# Shaping a Nanobody Against a Pentapeptide Repeat Protein

The target was a pentapeptide repeat-containing protein from Clostridium, or possibly one domain of it.

Target sequence: MSGVKEELKYIENAIYNKKVADNVNLVGAEVTFRDFSTLMIDRLNAESANFKASIFDEASFNDCSFENTNFQSCSLKCIHAVDSNFKNTNFKDANLKGGKIFISFGTKACFDDADLSGVQLDDFSLIEASFKNASLINVNVVDSNFQKADFQGANFFNASFNEVDFCGANLIGVNLEGATFKNCNFEEVIIEPERRKILDK

Starting nanobody: EVQLVESGGGLVQPGGSLRLSCAASGGTLSYDGVGWFRQAPGKEREFVAAIIISRGFTAYADSVKGRFTISADNSKNTAYLQMNSLKPEDTAVYYCAKASGPGKEDWGQGTLVTVSS

Predicted starting complex, target first:
Amino acid sequence: MSGVKEELKYIENAIYNKKVADNVNLVGAEVTFRDFSTLMIDRLNAESANFKASIFDEASFNDCSFENTNFQSCSLKCIHAVDSNFKNTNFKDANLKGGKIFISFGTKACFDDADLSGVQLDDFSLIEASFKNASLINVNVVDSNFQKADFQGANFFNASFNEVDFCGANLIGVNLEGATFKNCNFEEVIIEPERRKILDK
Amino acid sequence: EVQLVESGGGLVQPGGSLRLSCAASGGTLSYDGVGWFRQAPGKEREFVAAIIISRGFTAYADSVKGRFTISADNSKNTAYLQMNSLKPEDTAVYYCAKASGPGKEDWGQGTLVTVSS
Repeated sequence: MSGVKEELKYIENAIYNKKVADNVNLVGAEVTFRDFSTLMIDRLNAESANFKASIFDEASFNDCSFENTNFQSCSLKCIHAVDSNFKNTNFKDANLKGGKIFISFGTKACFDDADLSGVQLDDFSLIEASFKNASLINVNVVDSNFQKADFQGANFFNASFNEVDFCGANLIGVNLEGATFKNCNFEEVIIEPERRKILDK
Repeated sequence: EVQLVESGGGLVQPGGSLRLSCAASGGTLSYDGVGWFRQAPGKEREFVAAIIISRGFTAYADSVKGRFTISADNSKNTAYLQMNSLKPEDTAVYYCAKASGPGKEDWGQGTLVTVSS
């Protein structure tokens, strides 16, 4: 508890001075309804932290761990994450519009009801992640893994997927209007039978 | 140090409405986040709603979405929780809290809401 206060003070000072915070420990921290807009941070360990209903707009994360972290109902517009761990991260109802996530992994991350419009994903492993009713309008996804991911009811309007593995993914109810797929794997994909042809390219 | 006083609790029938107020003194609500939390007998305190007044940002727990609305009036330095379509499961002591520094929150003393048929 006292260590969390010092870490948050360091972070807030870094934001104020427009400096990169480095090597911060917020494991298990309860830090809800806070404004961390424009935070630039390397090597944050936020495992099991609770940031519910907080703002991280335009934040930059490098080599961070968000394993089991709660970002439910957060604003994360235009974040830039690289080399970061999102295993079991909860982004339910979060706004990630315009974000960029590269060279990262998020096995079983939850993006249910999240807004991922305009997001860029490159080299992001999201095996068994959930995107139920998520907006992926205008997303650009490259070299990423969605094996067994659940997209039930998601919106792929004008989304672009290149070199993406959808093996075993659930695409029931997905809006595919304007979506493009290049070199994607659709083996064992779950989709309405009459719509399967849309994926054949 | 900001002091927070909740008011507006009471006994109400299922389906009814209540409006809770969280009045602040010794500081302003407009910069930092304000949250509503609740604690039912024998349960842990749980998040209900939050507002970051300066950003116009609001968030709600799944259990209250569509029924509760958080708002604020900067001229009165007060945050509000409008609670509609109340259910017996909403019975709890409701607390407001304000983020007031690194790792620090100021909490009110709470106001009891009882929803009983």

The site combined a helical patch around L8 and E12 with loops bearing F33 to S37, K52 to D57, Q72 to S75, and D93. Numbering runs sequentially along each chain and follows no antibody scheme. Every structure and outcome here was computed, and none was measured. Each mutant was compared with the template, meaning the best design up to that point.

## CDR2 and the neighbouring loops

The first mutant changed F to N at position 57 and was predicted to weaken binding. The binder's F57, in CDR2, had rested against the target's A53, I55 and S75, whereas the mutant could not be placed reliably. A small polar amide probably made a poor cover for this largely nonpolar patch.

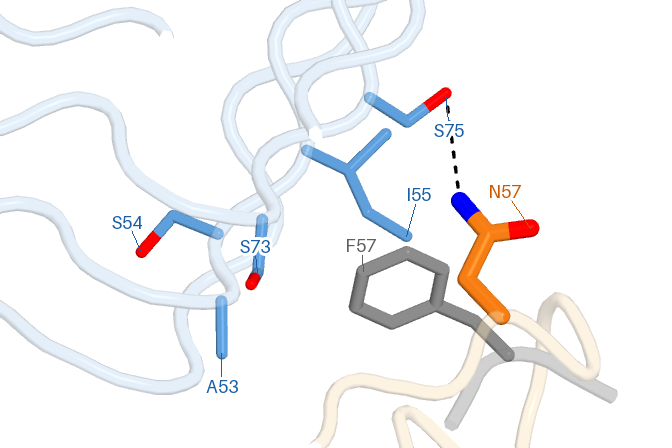
F to N at position 57, with the old side chain gray, the new one orange, and target residues including A53, I55 and S75 blue. Throughout, dashed lines are the polar contacts of just the one model drawn; the text counts only contacts that most of the models share.

Changing A to I at 59, P to R at 102 and G to M at 103 brought a predicted loss. In the template, A59 of CDR2 met the target's A53, while in CDR3, P102 lay against the target's L8, K9 and E12 and G103 grazed L8 and R34. The mutant's pose was uncertain. Added bulk may have crowded the interface, but no single edit could be blamed.

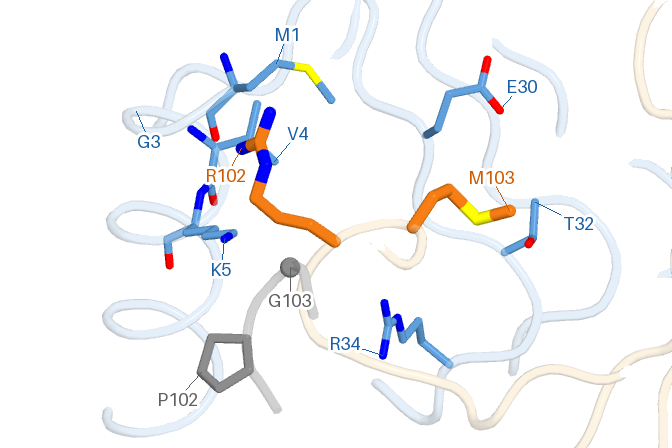
P to R at 102 and G to M at 103, laid onto the earlier pose near target K5, T32 and R34.

The next mutant combined L to I at 29, I to F at 52 and I to P at 53, and came out ahead in the prediction. Binder positions 29 (CDR1) and 53 (CDR2) made no lasting target contact before or after. Position 52 in CDR2 had reached only the target's I55, but its new ring also spanned F33, R34 and D35. The framework's D62 gained a salt bridge to the target's K92. All three edits entered the template.

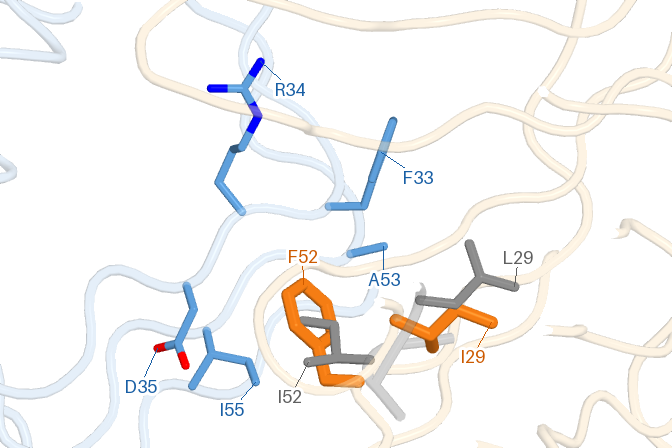
I to F at 52 and L to I at 29, with target F33, R34, D35 and I55.

Reverting F to I at 52 alone was predicted to weaken binding. Contact shrank back to the target's I55. This isolated the value of the phenylalanine, whose broad ring apparently bridged two target loops as the shorter, branched isoleucine could not.

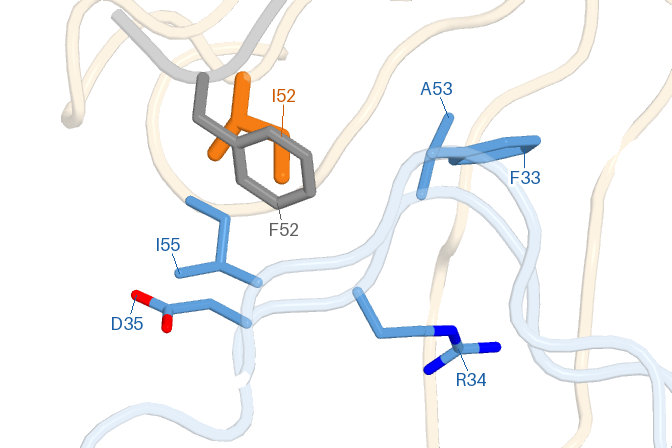
F to I at 52, beside target F33, R34, D35 and I55.

## CDR3 and the loop around F33 and R34

A mutant with F to W at 57, A to F at 99 and G to R at 103 fell far behind in the prediction. The binder's F57 had covered the target's I55 and S75, A99 in CDR3 had nestled against F33 and R34, and G103 had skirted the helix. No dependable complex emerged, perhaps because one or more of the larger side chains did not fit.

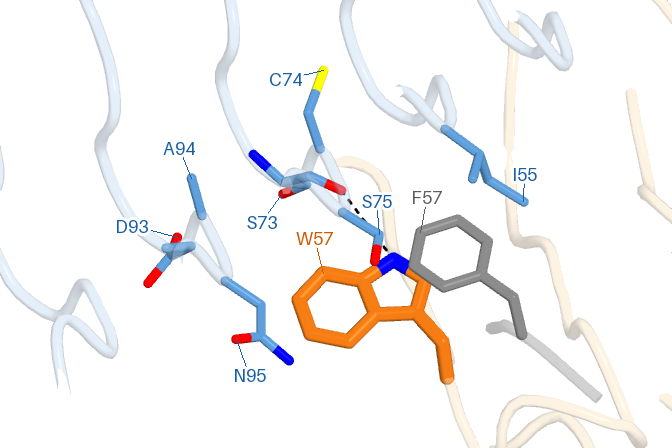
F to W at 57, near target I55, S73, C74 and S75.

On its own, A to P at 99 gave a predicted gain and was carried forward. Proline kept alanine's contacts with the target's F33 and R34. Elsewhere, the binder's R55 gained a hydrogen bond to the target's S37, and D62 traded its salt bridge with K92 for a hydrogen bond to Q72. Proline may have steadied CDR3, though the local contacts did not explain the gain.

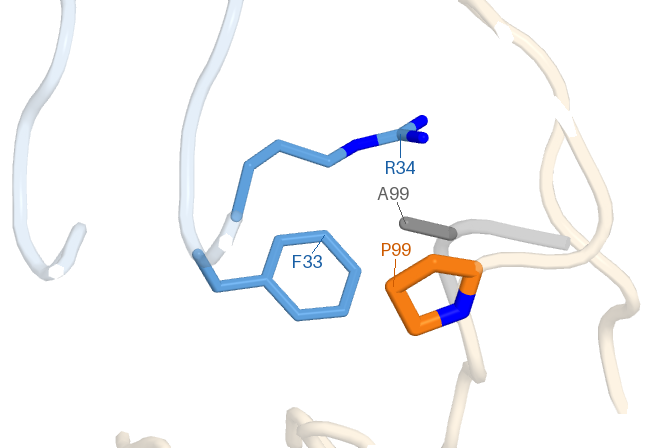
A to P at 99, against target F33 and R34.

Introducing G to W at 101 and K to W at 104 was predicted to weaken binding sharply. Both CDR3 positions had made backbone hydrogen bonds to the target's R34, and the mutant had no trustworthy pose. Such bonds depend on loop shape, which the bulky rings or the loss of a flexible glycine could have disturbed.

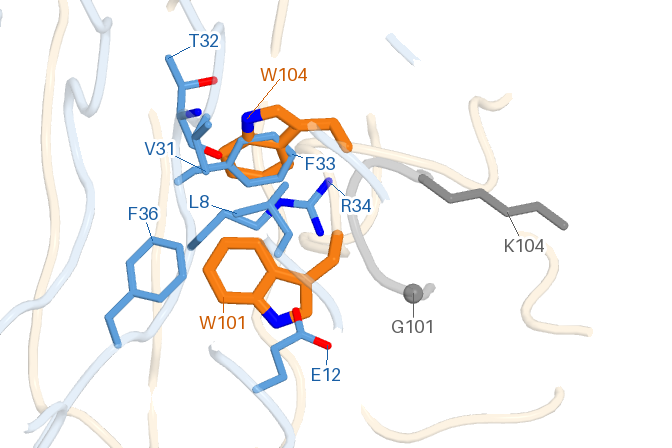
G to W at 101 and K to W at 104, laid onto the earlier pose near target L8, F33 and R34.

## Aromatic and charged contacts

The edits F to L at 52, F to Y at 57 and P to V at 102 together produced a large predicted loss. The binder's F52 had spanned the target's F33 to D35 and I55, F57 had covered A53, I55, C74 and S75, and P102 had met the helix. The mutant's placement was unresolved. Losing the ring at 52 was a plausible cause, given the earlier reversion, but tyrosine's hydroxyl or the valine might also have contributed.

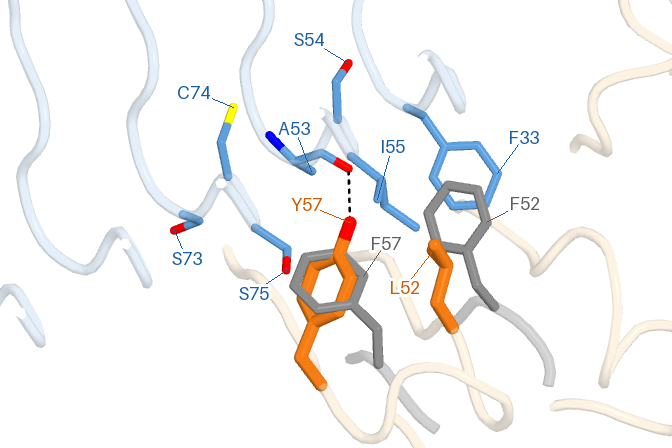
F to Y at 57 and F to L at 52, with target F33, A53, I55 and S75.

With E to K at 105, the nanobody was predicted to bind far worse. This CDR3 residue still touched the target's F33, but its salt bridge with R34 gave way to two positive charges close together. The binder's P99 also lost contact with R34, although A50 picked up F33. Electrostatic repulsion was the likely explanation.

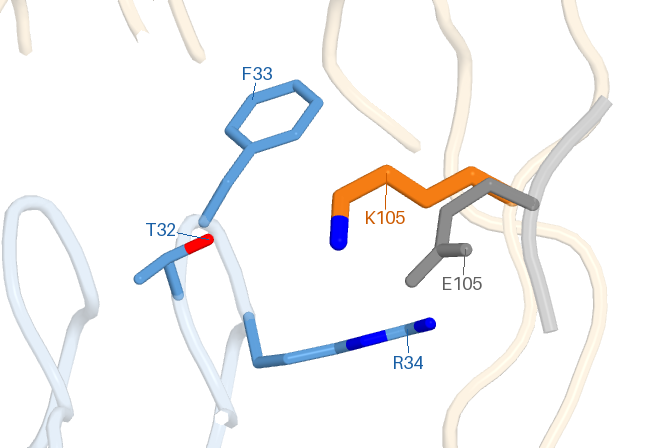
E to K at 105, beside target F33 and R34.

Pairing R to N at 55 with K to I at 98 also came out far behind in the prediction. In CDR2, R55 had formed a salt bridge to the target's D35, hydrogen-bonded to S37 and leaned on I55. The short, neutral asparagine merely brushed I55. CDR3 position 98 grazed the target's F33 either way, while G101 lost its backbone bond to R34. The contacts pointed toward the missing arginine, though that edit was not tested alone.

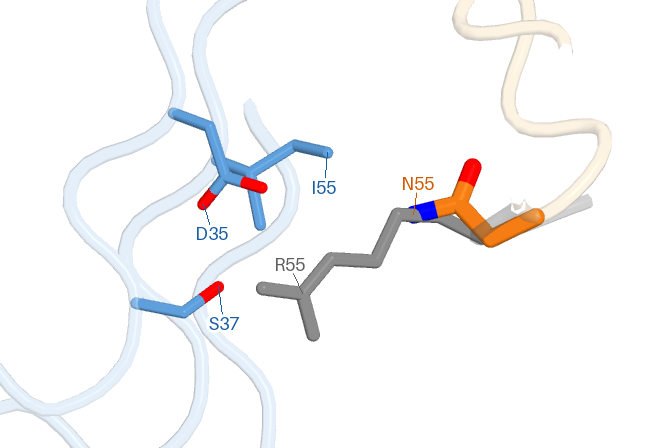
R to N at 55, with target D35, S37 and I55.

The single edit F to G at 57 was predicted to weaken binding greatly, and left no convincing pose. Glycine offered no side chain to cover the target's A53, I55, C74 and S75, and may also have loosened CDR2.

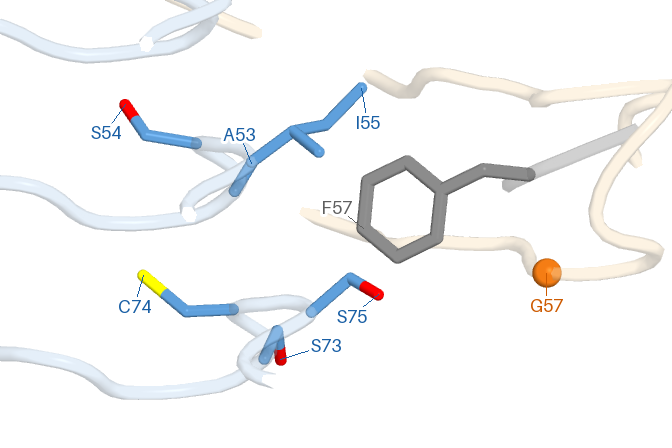
F to G at 57, near target A53, I55, C74 and S75.

Another large predicted loss followed G to D at 33, F to V at 57 and A to F at 97. The binder's G33 (CDR1) and A97 (CDR3) had sat at the edge of the target's F33. The modelled arrangement became unreliable. Valine may have been too small to replace the ring at 57, and the other edits may have brought charge or bulk too near the target's F33.

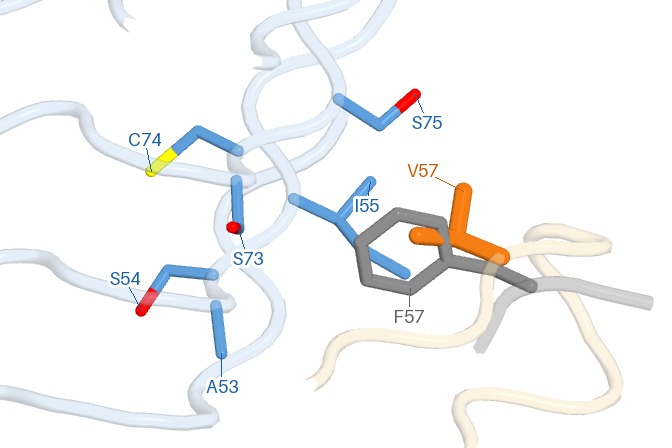
F to V at 57, laid onto the earlier pose beside target A53, I55 and S75.

## CDR3 and the helical patch

Changing P to L at 102 was predicted to strengthen binding, and this mutant became the template. Proline had contacted the target's L8, K9 and E12. Leucine kept L8 and E12, left K9, and reached I11 and F36, probably filling a hydrophobic recess between helix and loop. Its backbone also bonded to R34, consistent with having the amide hydrogen that proline lacks. The gain came despite lost hydrogen bonds from the binder's R55 to S37 and G101 to R34.

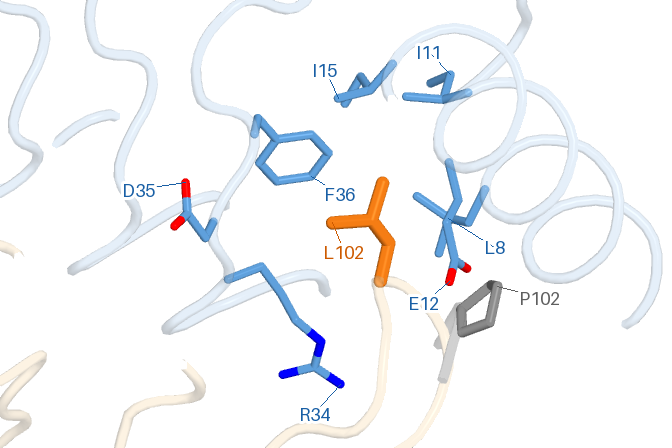
P to L at 102, with the old binder laid onto the new pose among target L8, I11, E12, R34 and F36.

A mutant carrying K to S at 98, P to L at 99 and G to A at 103 was predicted to bind much worse. Position 98 lost its faint contact with the target's F33, and L99 only skimmed F33 and R34. A103 newly touched the target's K9. The binder's A97 lost F33, while the framework's F47 gained it and lost K52. These shifts suggested a reseated CDR3, without identifying which edit was responsible.

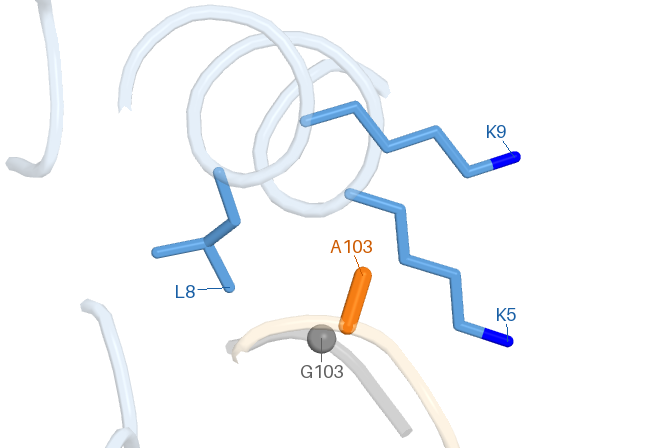
G to A at 103, near target K5, L8 and K9.

The edits T to S at 28 and P to A at 99 came out ahead in the prediction, and both were kept. Position 28 in CDR1 had no persistent target contact, and A99 met the target's F33 and R34 as proline had. The binder's R55 bonded again to S37 and gained a salt bridge to D57, and G101 recovered its backbone bond to R34. Since proline had been favored earlier, the preference at 99 may have depended on L102, or S28 may have helped indirectly.

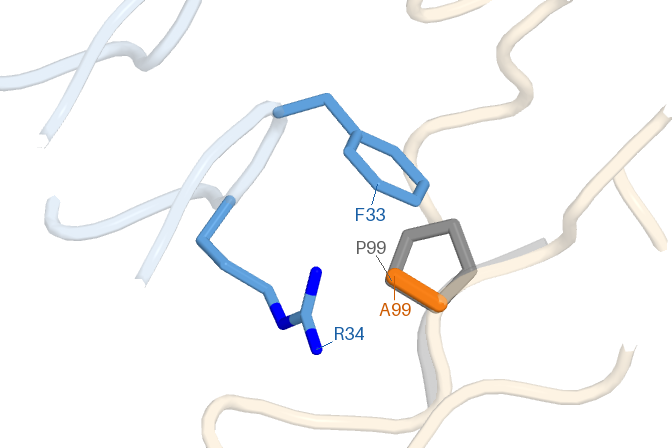
P to A at 99, against target F33 and R34.

## What the target favored

That last mutant was the best overall, with a confidently modelled interface and a large predicted gain over the start. It differed by S28, I29, F52, P53 and L102.

Final nanobody: EVQLVESGGGLVQPGGSLRLSCAASGGSISYDGVGWFRQAPGKEREFVAAIFPSRGFTAYADSVKGRFTISADNSKNTAYLQMNSLKPEDTAVYYCAKASGLGKEDWGQGTLVTVSS

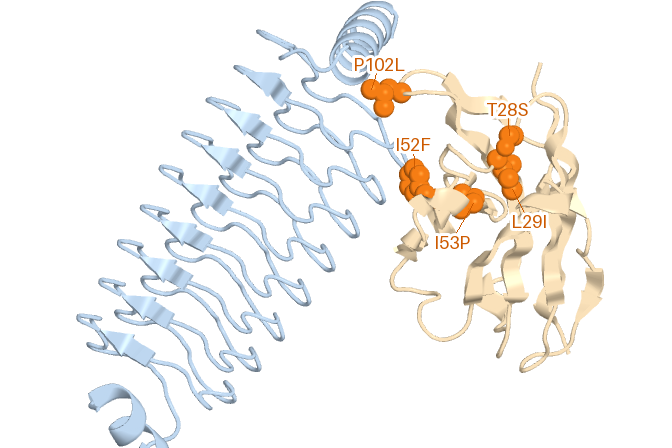
The final complex, with the target pale blue, the binder pale orange, and side chains that differ from the start as orange spheres.

The predictions favored phenylalanine at binder positions 52 and 57, covering the target's loops on either side of I55, and leucine at 102, reaching L8, I11 and F36. They also favored complementary charges: E105 facing the target's R34 and, less directly established, R55 facing D35 and D57. Position 99 suited a compact alanine or proline against F33 and R34, in a CDR3 whose backbone could bond to R34. The framework supplied untested supporting contacts, from F37 to the target's F33, F47 to K52 and A53, and K65 to D93.

The predictions disfavored shrinking either CDR2 phenylalanine or placing a positive charge at 105. Mutants that enlarged G101 or G103, or put bulky residues at 97 or 99, also fell behind, although those edits were only ever tried alongside others.